The target is a bacterial addiction module toxin of the RelE/StbE family, the toxic half of a toxin–antitoxin pair. The site is a largely hydrophobic patch formed by helices and neighbouring strands, with several charged side chains among them.

Target sequence: MLEIELKKKFTKDLKKYILNQKIELEVFDLVVENLRNQIPLDKRFKDHALSGTYKGCRECHIKPDVLLVYRVKDNVLTLVRLGSHSELF

The binder is a nanobody, and it starts as: EVQLVESGGGLVKPGGSLRLSCAASGFAISLFNLAWFRQAPGKEREFVSAILASGSTEYADSVKGRFTISRDNAKNSLYLQMNSLRAEDTAVYYCAARFIWFGHEIDYYWGQGTLVTVSS

The predicted pose of the binder on its target:
């Protein structure tokens, strides 16, 4: 089971989404729990590797317009960003 | 804007009762762990009671059996029913809300406080 690290920007992203009620925490918690246990995500989450600025990271779709950017390295799951494509790119 | 506003404090005789309220605005309390703290003059702020997002409750030993914490998610409010009040319960009472996620504190808020005075 991976240790979970939150980037400062991710914490701000999450806070915004909670206050605006734009995320289903049950689904999000399930995704993060699977990632921390290194269980492959269901195909509907469209999990894939990123390139360019986010090289070394992956992204998945909590819902079609809400992306989680994360990475796994050295037994740590790092949550990097949460947001829409336009907010993150 | 995010706010927690306490009310219901006042002057009460020993053995009396008061009901404190804490109204939240700018966020939904349902996801948060909620608590009451108090601070007597010249003393450090101390824990009184908590009600977790799960519904579990906790009480400081000094108030067990006399105080009851509750929440009403529909009214976005936290309550503290205080019975059998004693002089040592005199303090400013604060409500607080914290969101803990996978062991990390994401956010927290404090109210401004409401004064409870227990005196003959």
């Amino acid at each position: 089971m991976l240790e979970i690290e939150l980037k400062k920007k991710f914490t701000k992203d999450l806070k915004k989404y909670i206050l605006n009620q734009k995320i289903e925490l049950e689904v999000f918690d399930l995704v993060v729990e699977n990632l921390r246990n290194q269980i492959p995500l269901d195909k509907r989450f469209k999990d894939h590797a990123l390139s360019g600025t986010y090289k070394g990271c992956r992204e998945c779709h909590i819902k079609p317009d809400v992306l989680l950017v994360y990475r796994v390295k050295d037994n740590v799951l790092t949550l990097v960003r949460l947001g829409s494509h336009s907010e993150l790119f | 804007e995010v706010q927690l506003v306490e009310s219901g404090g006042g002057l009460v005789k020993p053995g009396g009762s008061l009901r404190l309220s804490c109204a939240a605005s700018g966020f939904a309390i349902s996801l948060f762990n909620l608590a009451w703290f108090r601070q007597a003059p010249g003393k450090e702020r101390e824990f009184v009671s908590a009600i977790l997002a799960s519904g579990s409750t906790e009480y400081a030993d000094s108030v067990k059996g006399r105080f009851t914490i509750s929440r009403d998610n529909a009214k976005n409010s936290l309550y503290l029913q205080m019975n059998s009040l004693r002089a040592e319960d005199t303090a400013v009472y604060y409500c607080a809300a914290r969101f803990i996620w996978f062991g990390h504190e994401i956010d927290y808020y404090w109210g401004q406080g409401t004064l409870v005075t227990v005196s003959s």

Every structure and binding outcome here is predicted by computer, and none is measured at the bench. Residues are numbered sequentially along each chain, not by an antibody scheme. Each mutant is built on and compared with the baseline, the best design up to that point.

What does L31I+F102R, spanning CDR1 and CDR3, do to the starting design?

Prediction: The mutant comes out behind. Ile31 keeps the contact with target Leu25 and adds Ile18. Phe102 lies against target Ile4, Asp29, Val32 and Arg36, whereas arginine gains a salt bridge to Glu33 and a hydrogen bond to the Asp29 backbone but brings its positive charge near Arg36. Binder His104 also loses its hydrogen bond to the target's Ile4 backbone. Repulsion may contribute, though neither replacement is isolated.

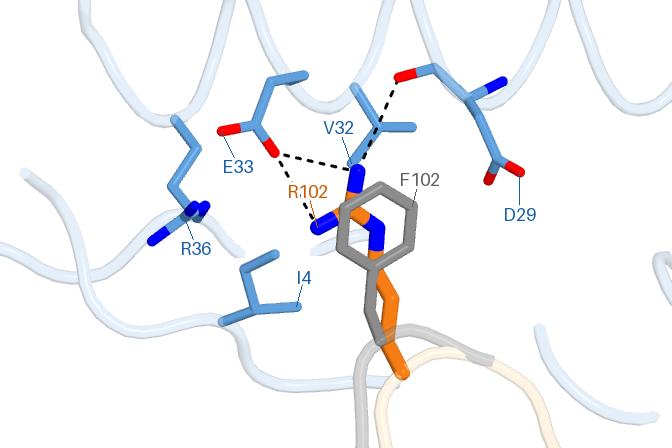
F102R, with the old side chain in gray, the new one in orange, and target Ile4, Asp29, Val32, Glu33 and Arg36 in blue. Only one of the repeated predictions is pictured each time, with dashes for its possible hydrogen bonds; only those that persist from model to model count as bonds in the text.

How does W101V+F102V fare in CDR3?

Prediction: It falls far behind. In the baseline, Trp101 nestles among target Leu6, Phe10, Leu14, Phe28, Val32 and Leu79 and hydrogen-bonds to Asp29. The mutant cannot be placed reliably on the target, plausibly because valines are too small to cover the same surface as the aromatic rings.

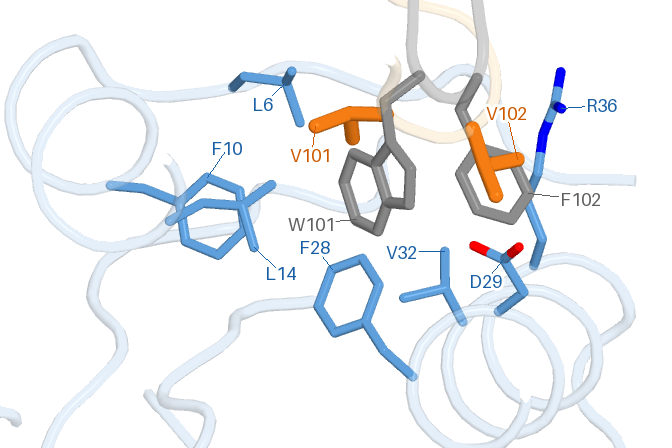
W101V+F102V with target residues including Phe10, Phe28, Asp29 and Val32.

What about Y109V, further along CDR3?

Prediction: This replacement is predicted to be deleterious. Tyr109 only grazes target Lys15 and Leu19, and valine makes no lasting contact. Binder Tyr108 picks up Leu19, but Leu31 and Phe99 lose target Leu25, and Ile106 loses Lys15. The tyrosine may therefore help position other binder residues.

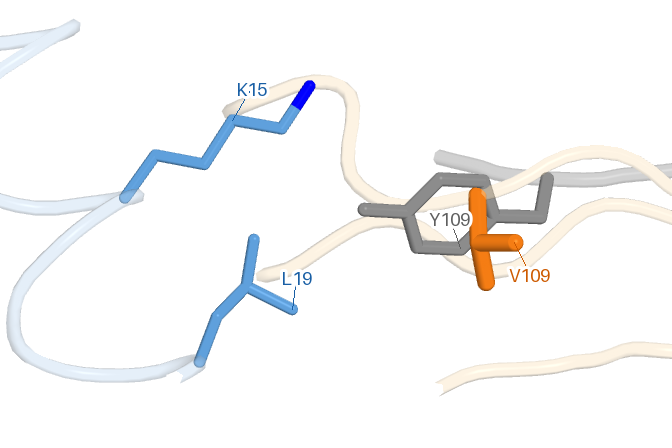
Y109V beside target Lys15 and Leu19.

What happens when W101Y trades one aromatic residue for another?

Prediction: The mutant lands far behind, with no dependable model of the complex. This time the loss belongs to position 101 alone. Tyrosine can also donate a hydrogen bond, but its smaller ring probably cannot match how tryptophan fills the hydrophobic pocket while reaching target Asp29.

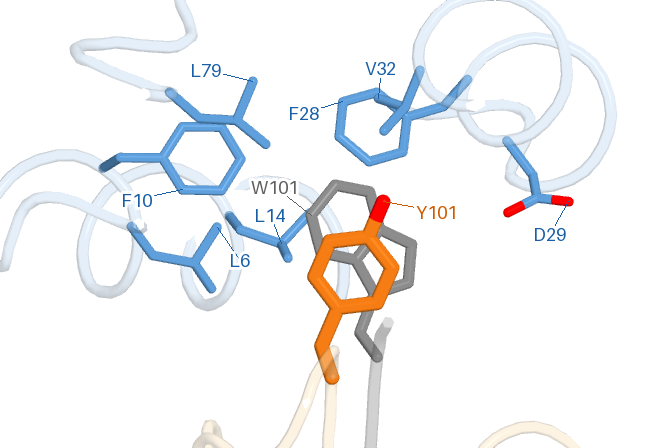
W101Y among target residues including Phe10, Leu14, Phe28 and Asp29.

Where does F102Y+Y109L leave the design?

Prediction: It comes out about level, and the baseline stays. Tyr102 retains target Ile4, Val32 and Arg36, trading the Asp29 contact for packing and a hydrogen bond with Glu33. Leu109 has no stable partner on the target, binder Phe27 settles against target Leu19, and His104 loses its bond to the target backbone. Gains and losses may cancel.

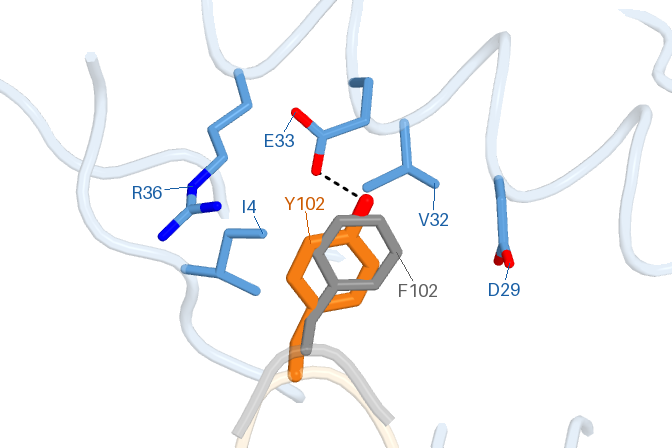
F102Y with target Ile4, Asp29, Val32, Glu33 and Arg36.

How does F102K compare?

Prediction: Lysine comes out behind. It keeps target Ile4 and Val32 and forms a salt bridge with Glu33, but gives up packing against Asp29 and Arg36, and binder His104 again loses its hydrogen bond. A salt bridge seems a poor exchange for a broad, uncharged ring here.

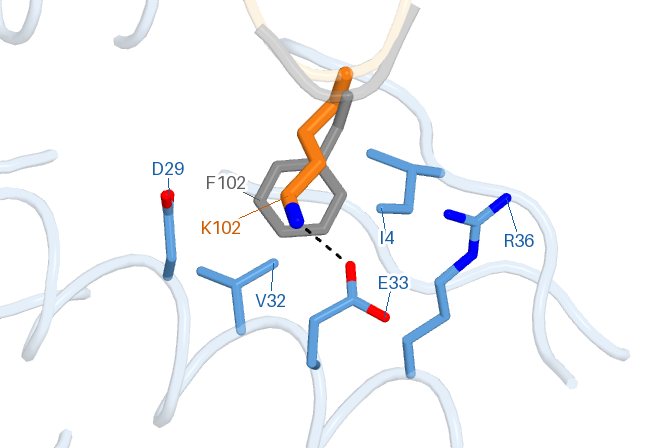
F102K with target Ile4, Asp29, Val32, Glu33 and Arg36.

What is the effect of F102S+I106M, both in CDR3?

Prediction: The pair is predicted to be strongly deleterious, and no trustworthy bound arrangement emerges. Serine removes the ring at 102, while flexible methionine replaces a branched isoleucine that rests on target Thr11, Leu14 and Lys15. Either could undermine the packing.

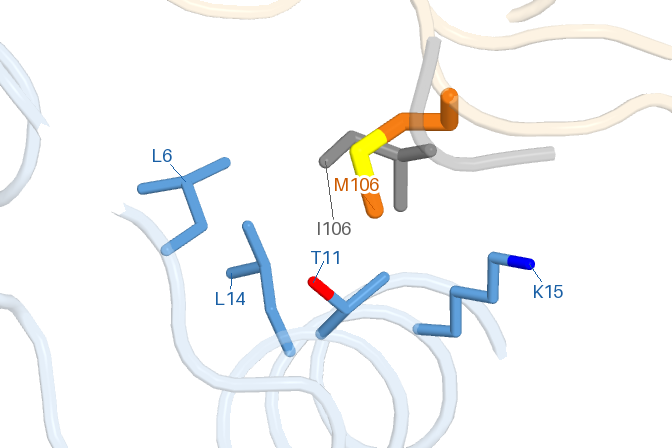
I106M near target Leu6, Thr11, Leu14 and Lys15.

What follows from F27W+D107Y?

Prediction: This mutant trails by a wide margin. In the baseline, Phe27 in CDR1 brushes target Leu19, and Asp107 in CDR3 forms a salt bridge with target Lys15. Both replacements add bulk, but the mutant's placement is too uncertain to show what goes amiss.

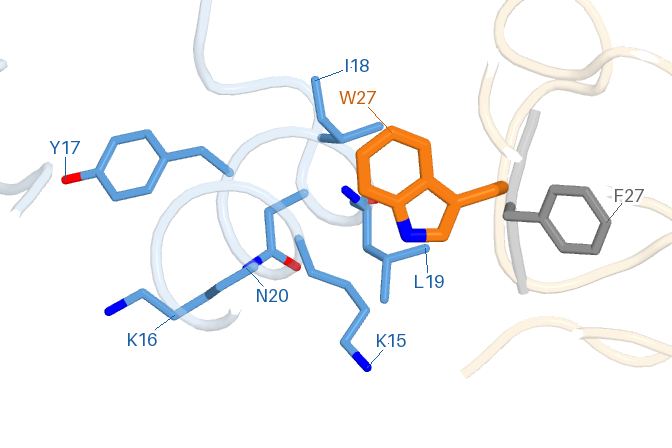
F27W, laid onto the earlier design's pose, beside target residues Lys15 through Asn20.

And W101I?

Prediction: Isoleucine comes out far behind, without a credible docked structure. It is hydrophobic, yet lacks both the broad ring system and the NH that tryptophan offers target Asp29. Hydrophobicity alone appears insufficient for this pocket.

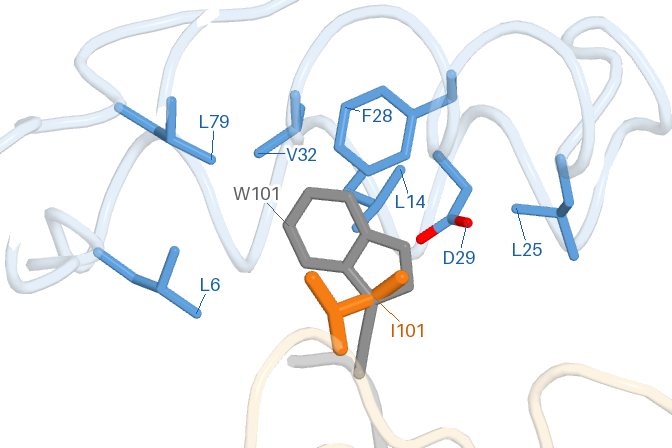
W101I among target residues including Leu14, Phe28, Asp29 and Leu79.

How does the combination W101F+F102R perform?

Prediction: It is predicted to be highly deleterious, and its position on the target is unresolved. Phenylalanine at 101 is smaller than tryptophan and cannot hydrogen-bond to target Asp29, while arginine puts a charge in place of the ring at 102. Their shares in the loss cannot be separated.

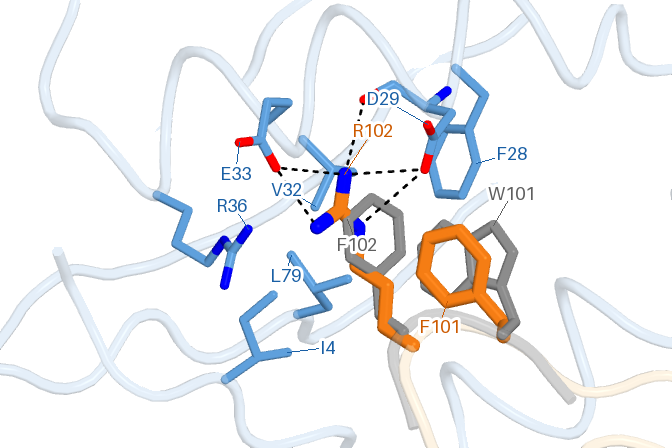
W101F+F102R with target residues including Phe28, Asp29, Glu33 and Arg36.

What does H104F+E105V do in the middle of CDR3?

Prediction: The mutant comes out ahead and becomes the baseline. His104 touches target Leu6 and hydrogen-bonds to the Ile4 backbone, whereas Phe104 gives up that bond and packs against both residues. A nonpolar ring plausibly suits this hydrophobic strand. Neither Glu105 nor Val105 holds a target contact, although that replacement may contribute indirectly.

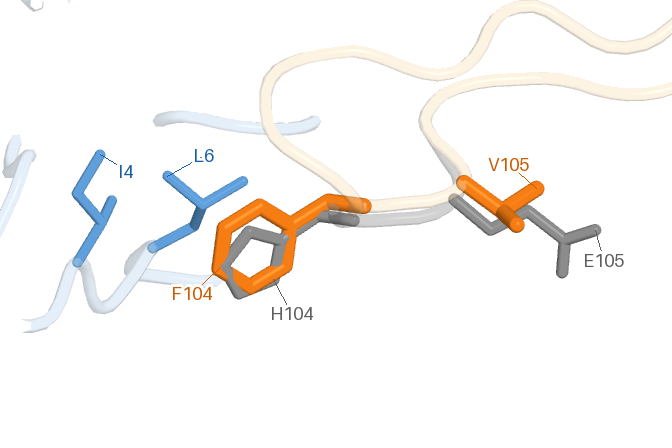
H104F+E105V beside target Ile4 and Leu6.

With Phe104 and Val105 in place, what does Y109L do alone?

Prediction: It slips behind the baseline. Tyr109 has only a glancing contact with target Leu19, and leucine has none that persists. So small a difference in contacts does not readily explain the result.

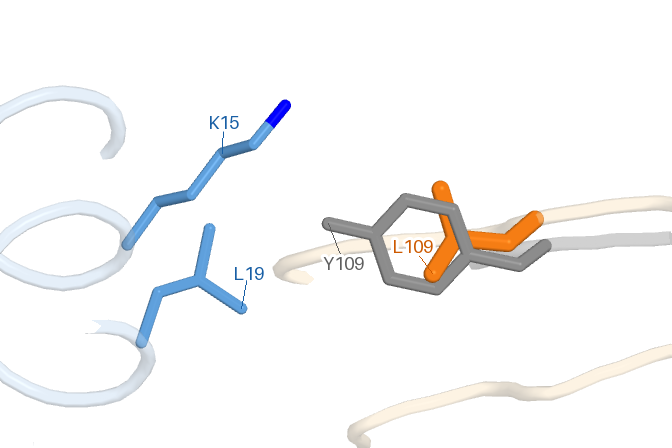
Y109L near target Lys15 and Leu19.

How does G26Y+F104V turn out?

Prediction: It finishes far behind. Position 26 in CDR1 merely skims target Leu19, as either glycine or tyrosine. Val104 keeps target Leu6 but no longer reaches Ile4. That fits a need for a larger side chain at 104, though replacing glycine could also strain CDR1.

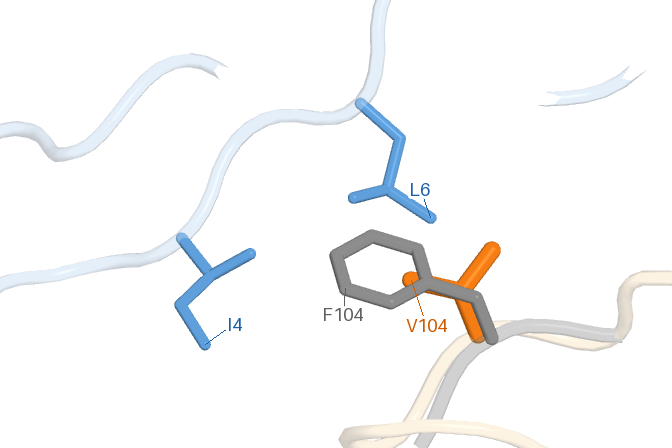
F104V beside target Ile4 and Leu6.

What comes of Y108E?

Prediction: The replacement is predicted to be neutral and is not carried forward. Neither tyrosine nor glutamate at this CDR3 position engages the target consistently, which may be why such different chemistry is tolerated.

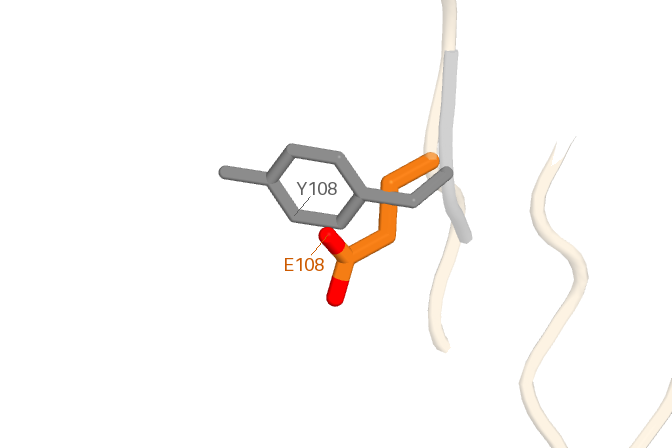
Y108E, with no target residue close enough to be drawn.

How does W101F+F102R behave on the baseline that carries Phe104?

Prediction: Again it comes out far behind, with no reliable complex. In this baseline, Trp101 still contacts the target's hydrophobic pocket and Asp29, and Phe102 still spans Ile4, Asp29, Val32 and Arg36. The nearby ring at 104 evidently does not make up for replacing them.

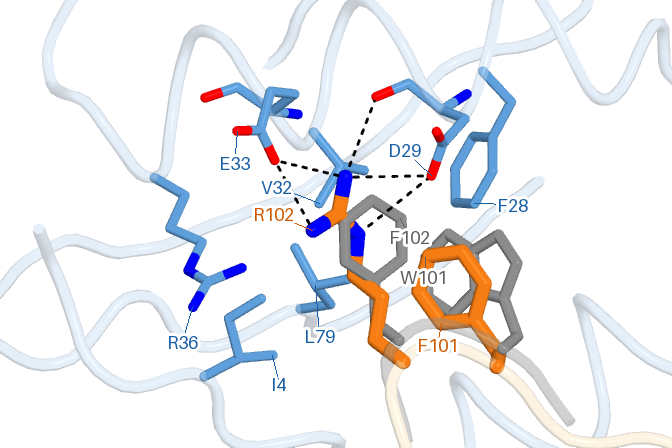
W101F+F102R with target residues including Ile4, Asp29, Val32 and Arg36.

What is the result of I106F?

Prediction: Phenylalanine is predicted to be deleterious. It keeps isoleucine's contacts with target Thr11 and Lys15 but loses Leu14. A flat ring may fit this stretch of helix less snugly than a compact, branched side chain.

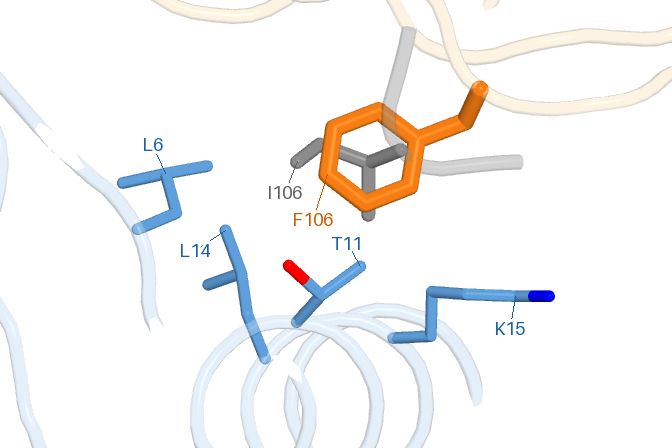
I106F near target Leu6, Thr11, Leu14 and Lys15.

Where does D107A land?

Prediction: It comes out ahead and joins the baseline. Alanine still packs against target Lys15, although the salt bridge is gone. The contacts alone do not explain the gain. One possibility is that the ion pair fails to repay the cost of stripping water from aspartate.

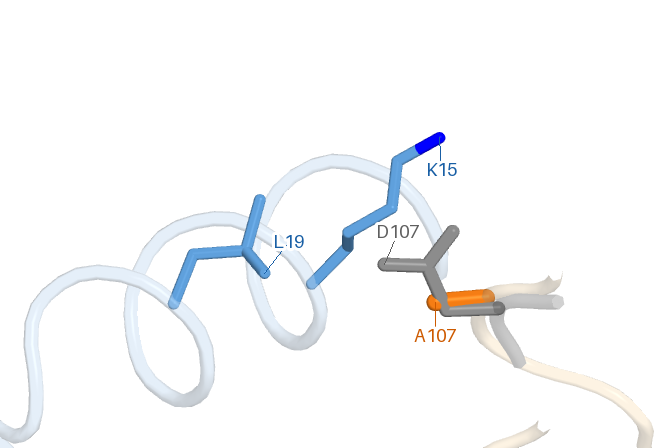
D107A beside target Lys15 and Leu19.

What happens with A28S+Y109L?

Prediction: The pair is predicted to be beneficial, and both replacements are kept. In CDR1, Ser28 rests against target Gln21, which alanine only grazes, and a small polar residue may suit that polar neighbour. Leu109 has less contact with target Leu19 than tyrosine has in this baseline, and binder Leu31 loses target Ile18. Y109L alone comes out behind on an earlier baseline, which hints at a role for serine, but the backgrounds differ and A28S is not isolated.

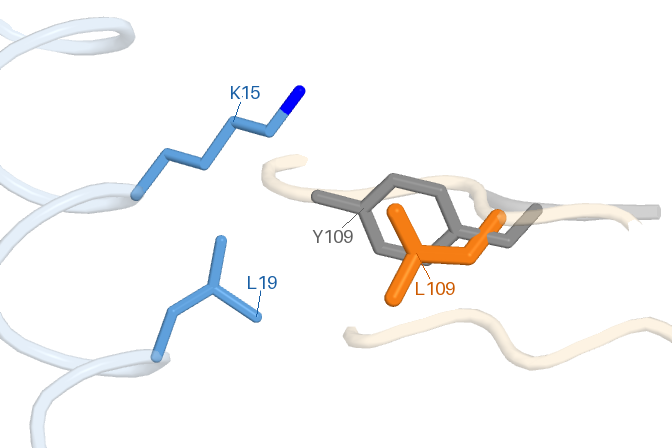
Y109L with target Lys15 and Leu19.

How does I106W+A107Y fare?

Prediction: It drops far behind. Trp106 keeps target Leu14 and reaches Leu6 and Thr11, but neither it nor Tyr107 holds on to Lys15. Elsewhere, binder Tyr108 takes up Lys15, Phe102 adds target Glu33, and Ser28 loses target Gln21. The combined bulk may shift the binder into a poorer fit despite the new contacts.

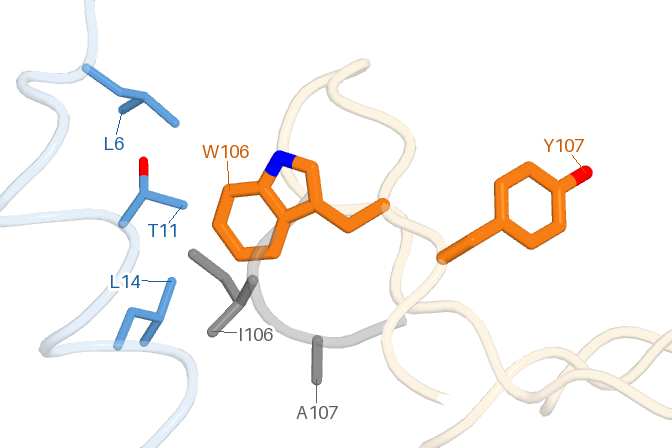
I106W+A107Y, with the old binder laid onto the new pose, near target Leu6, Thr11 and Leu14.

The best design overall carries A28S+H104F+E105V+D107A+Y109L. It comes out far ahead of the start in the prediction, with a confidently modelled interface.

Final sequence: EVQLVESGGGLVKPGGSLRLSCAASGFSISLFNLAWFRQAPGKEREFVSAILASGSTEYADSVKGRFTISRDNAKNSLYLQMNSLRAEDTAVYYCAARFIWFGFVIAYLWGQGTLVTVSS

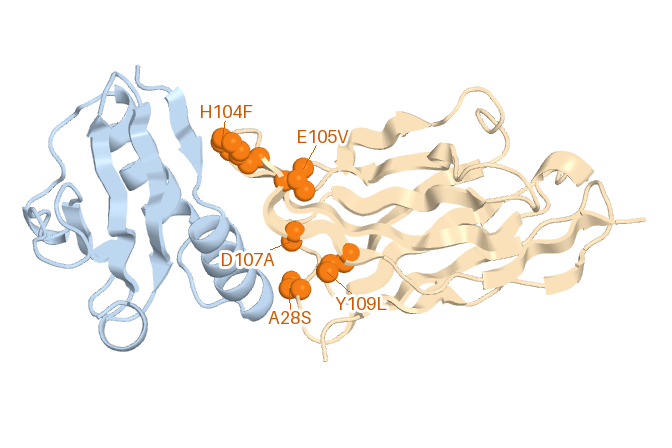
The whole final complex, with the target in pale blue, the binder in pale orange and side chains that differ from the start as orange spheres.

For this target, the predictions favor a mostly hydrophobic CDR3 built around Trp101, which sits among target Phe10, Leu14, Phe28, Val32 and Leu79 and hydrogen-bonds to Asp29. They favor an uncharged aromatic ring at 102 and phenylalanine at 104, introduced together with Val105, over target Ile4 and Leu6. Compact residues do best along the helix, with Ile106 against target Leu14 and Lys15, and Ala107 against Lys15. Around this core, binder Leu31, Phe32 and Phe99 cover target Ile18 and Leu25, binder Val2 and Phe27 meet Leu19, and Ser28 meets Gln21.

The predictions argue against replacing Trp101, putting a positive charge at 102 or placing a bulky ring at 106. Small residues at 102 or 104 also look risky, though they appear only in paired replacements, and changes at 109 depend on their context. A salt bridge is no guarantee of better predicted binding here, where well-fitted nonpolar packing seems to count for more.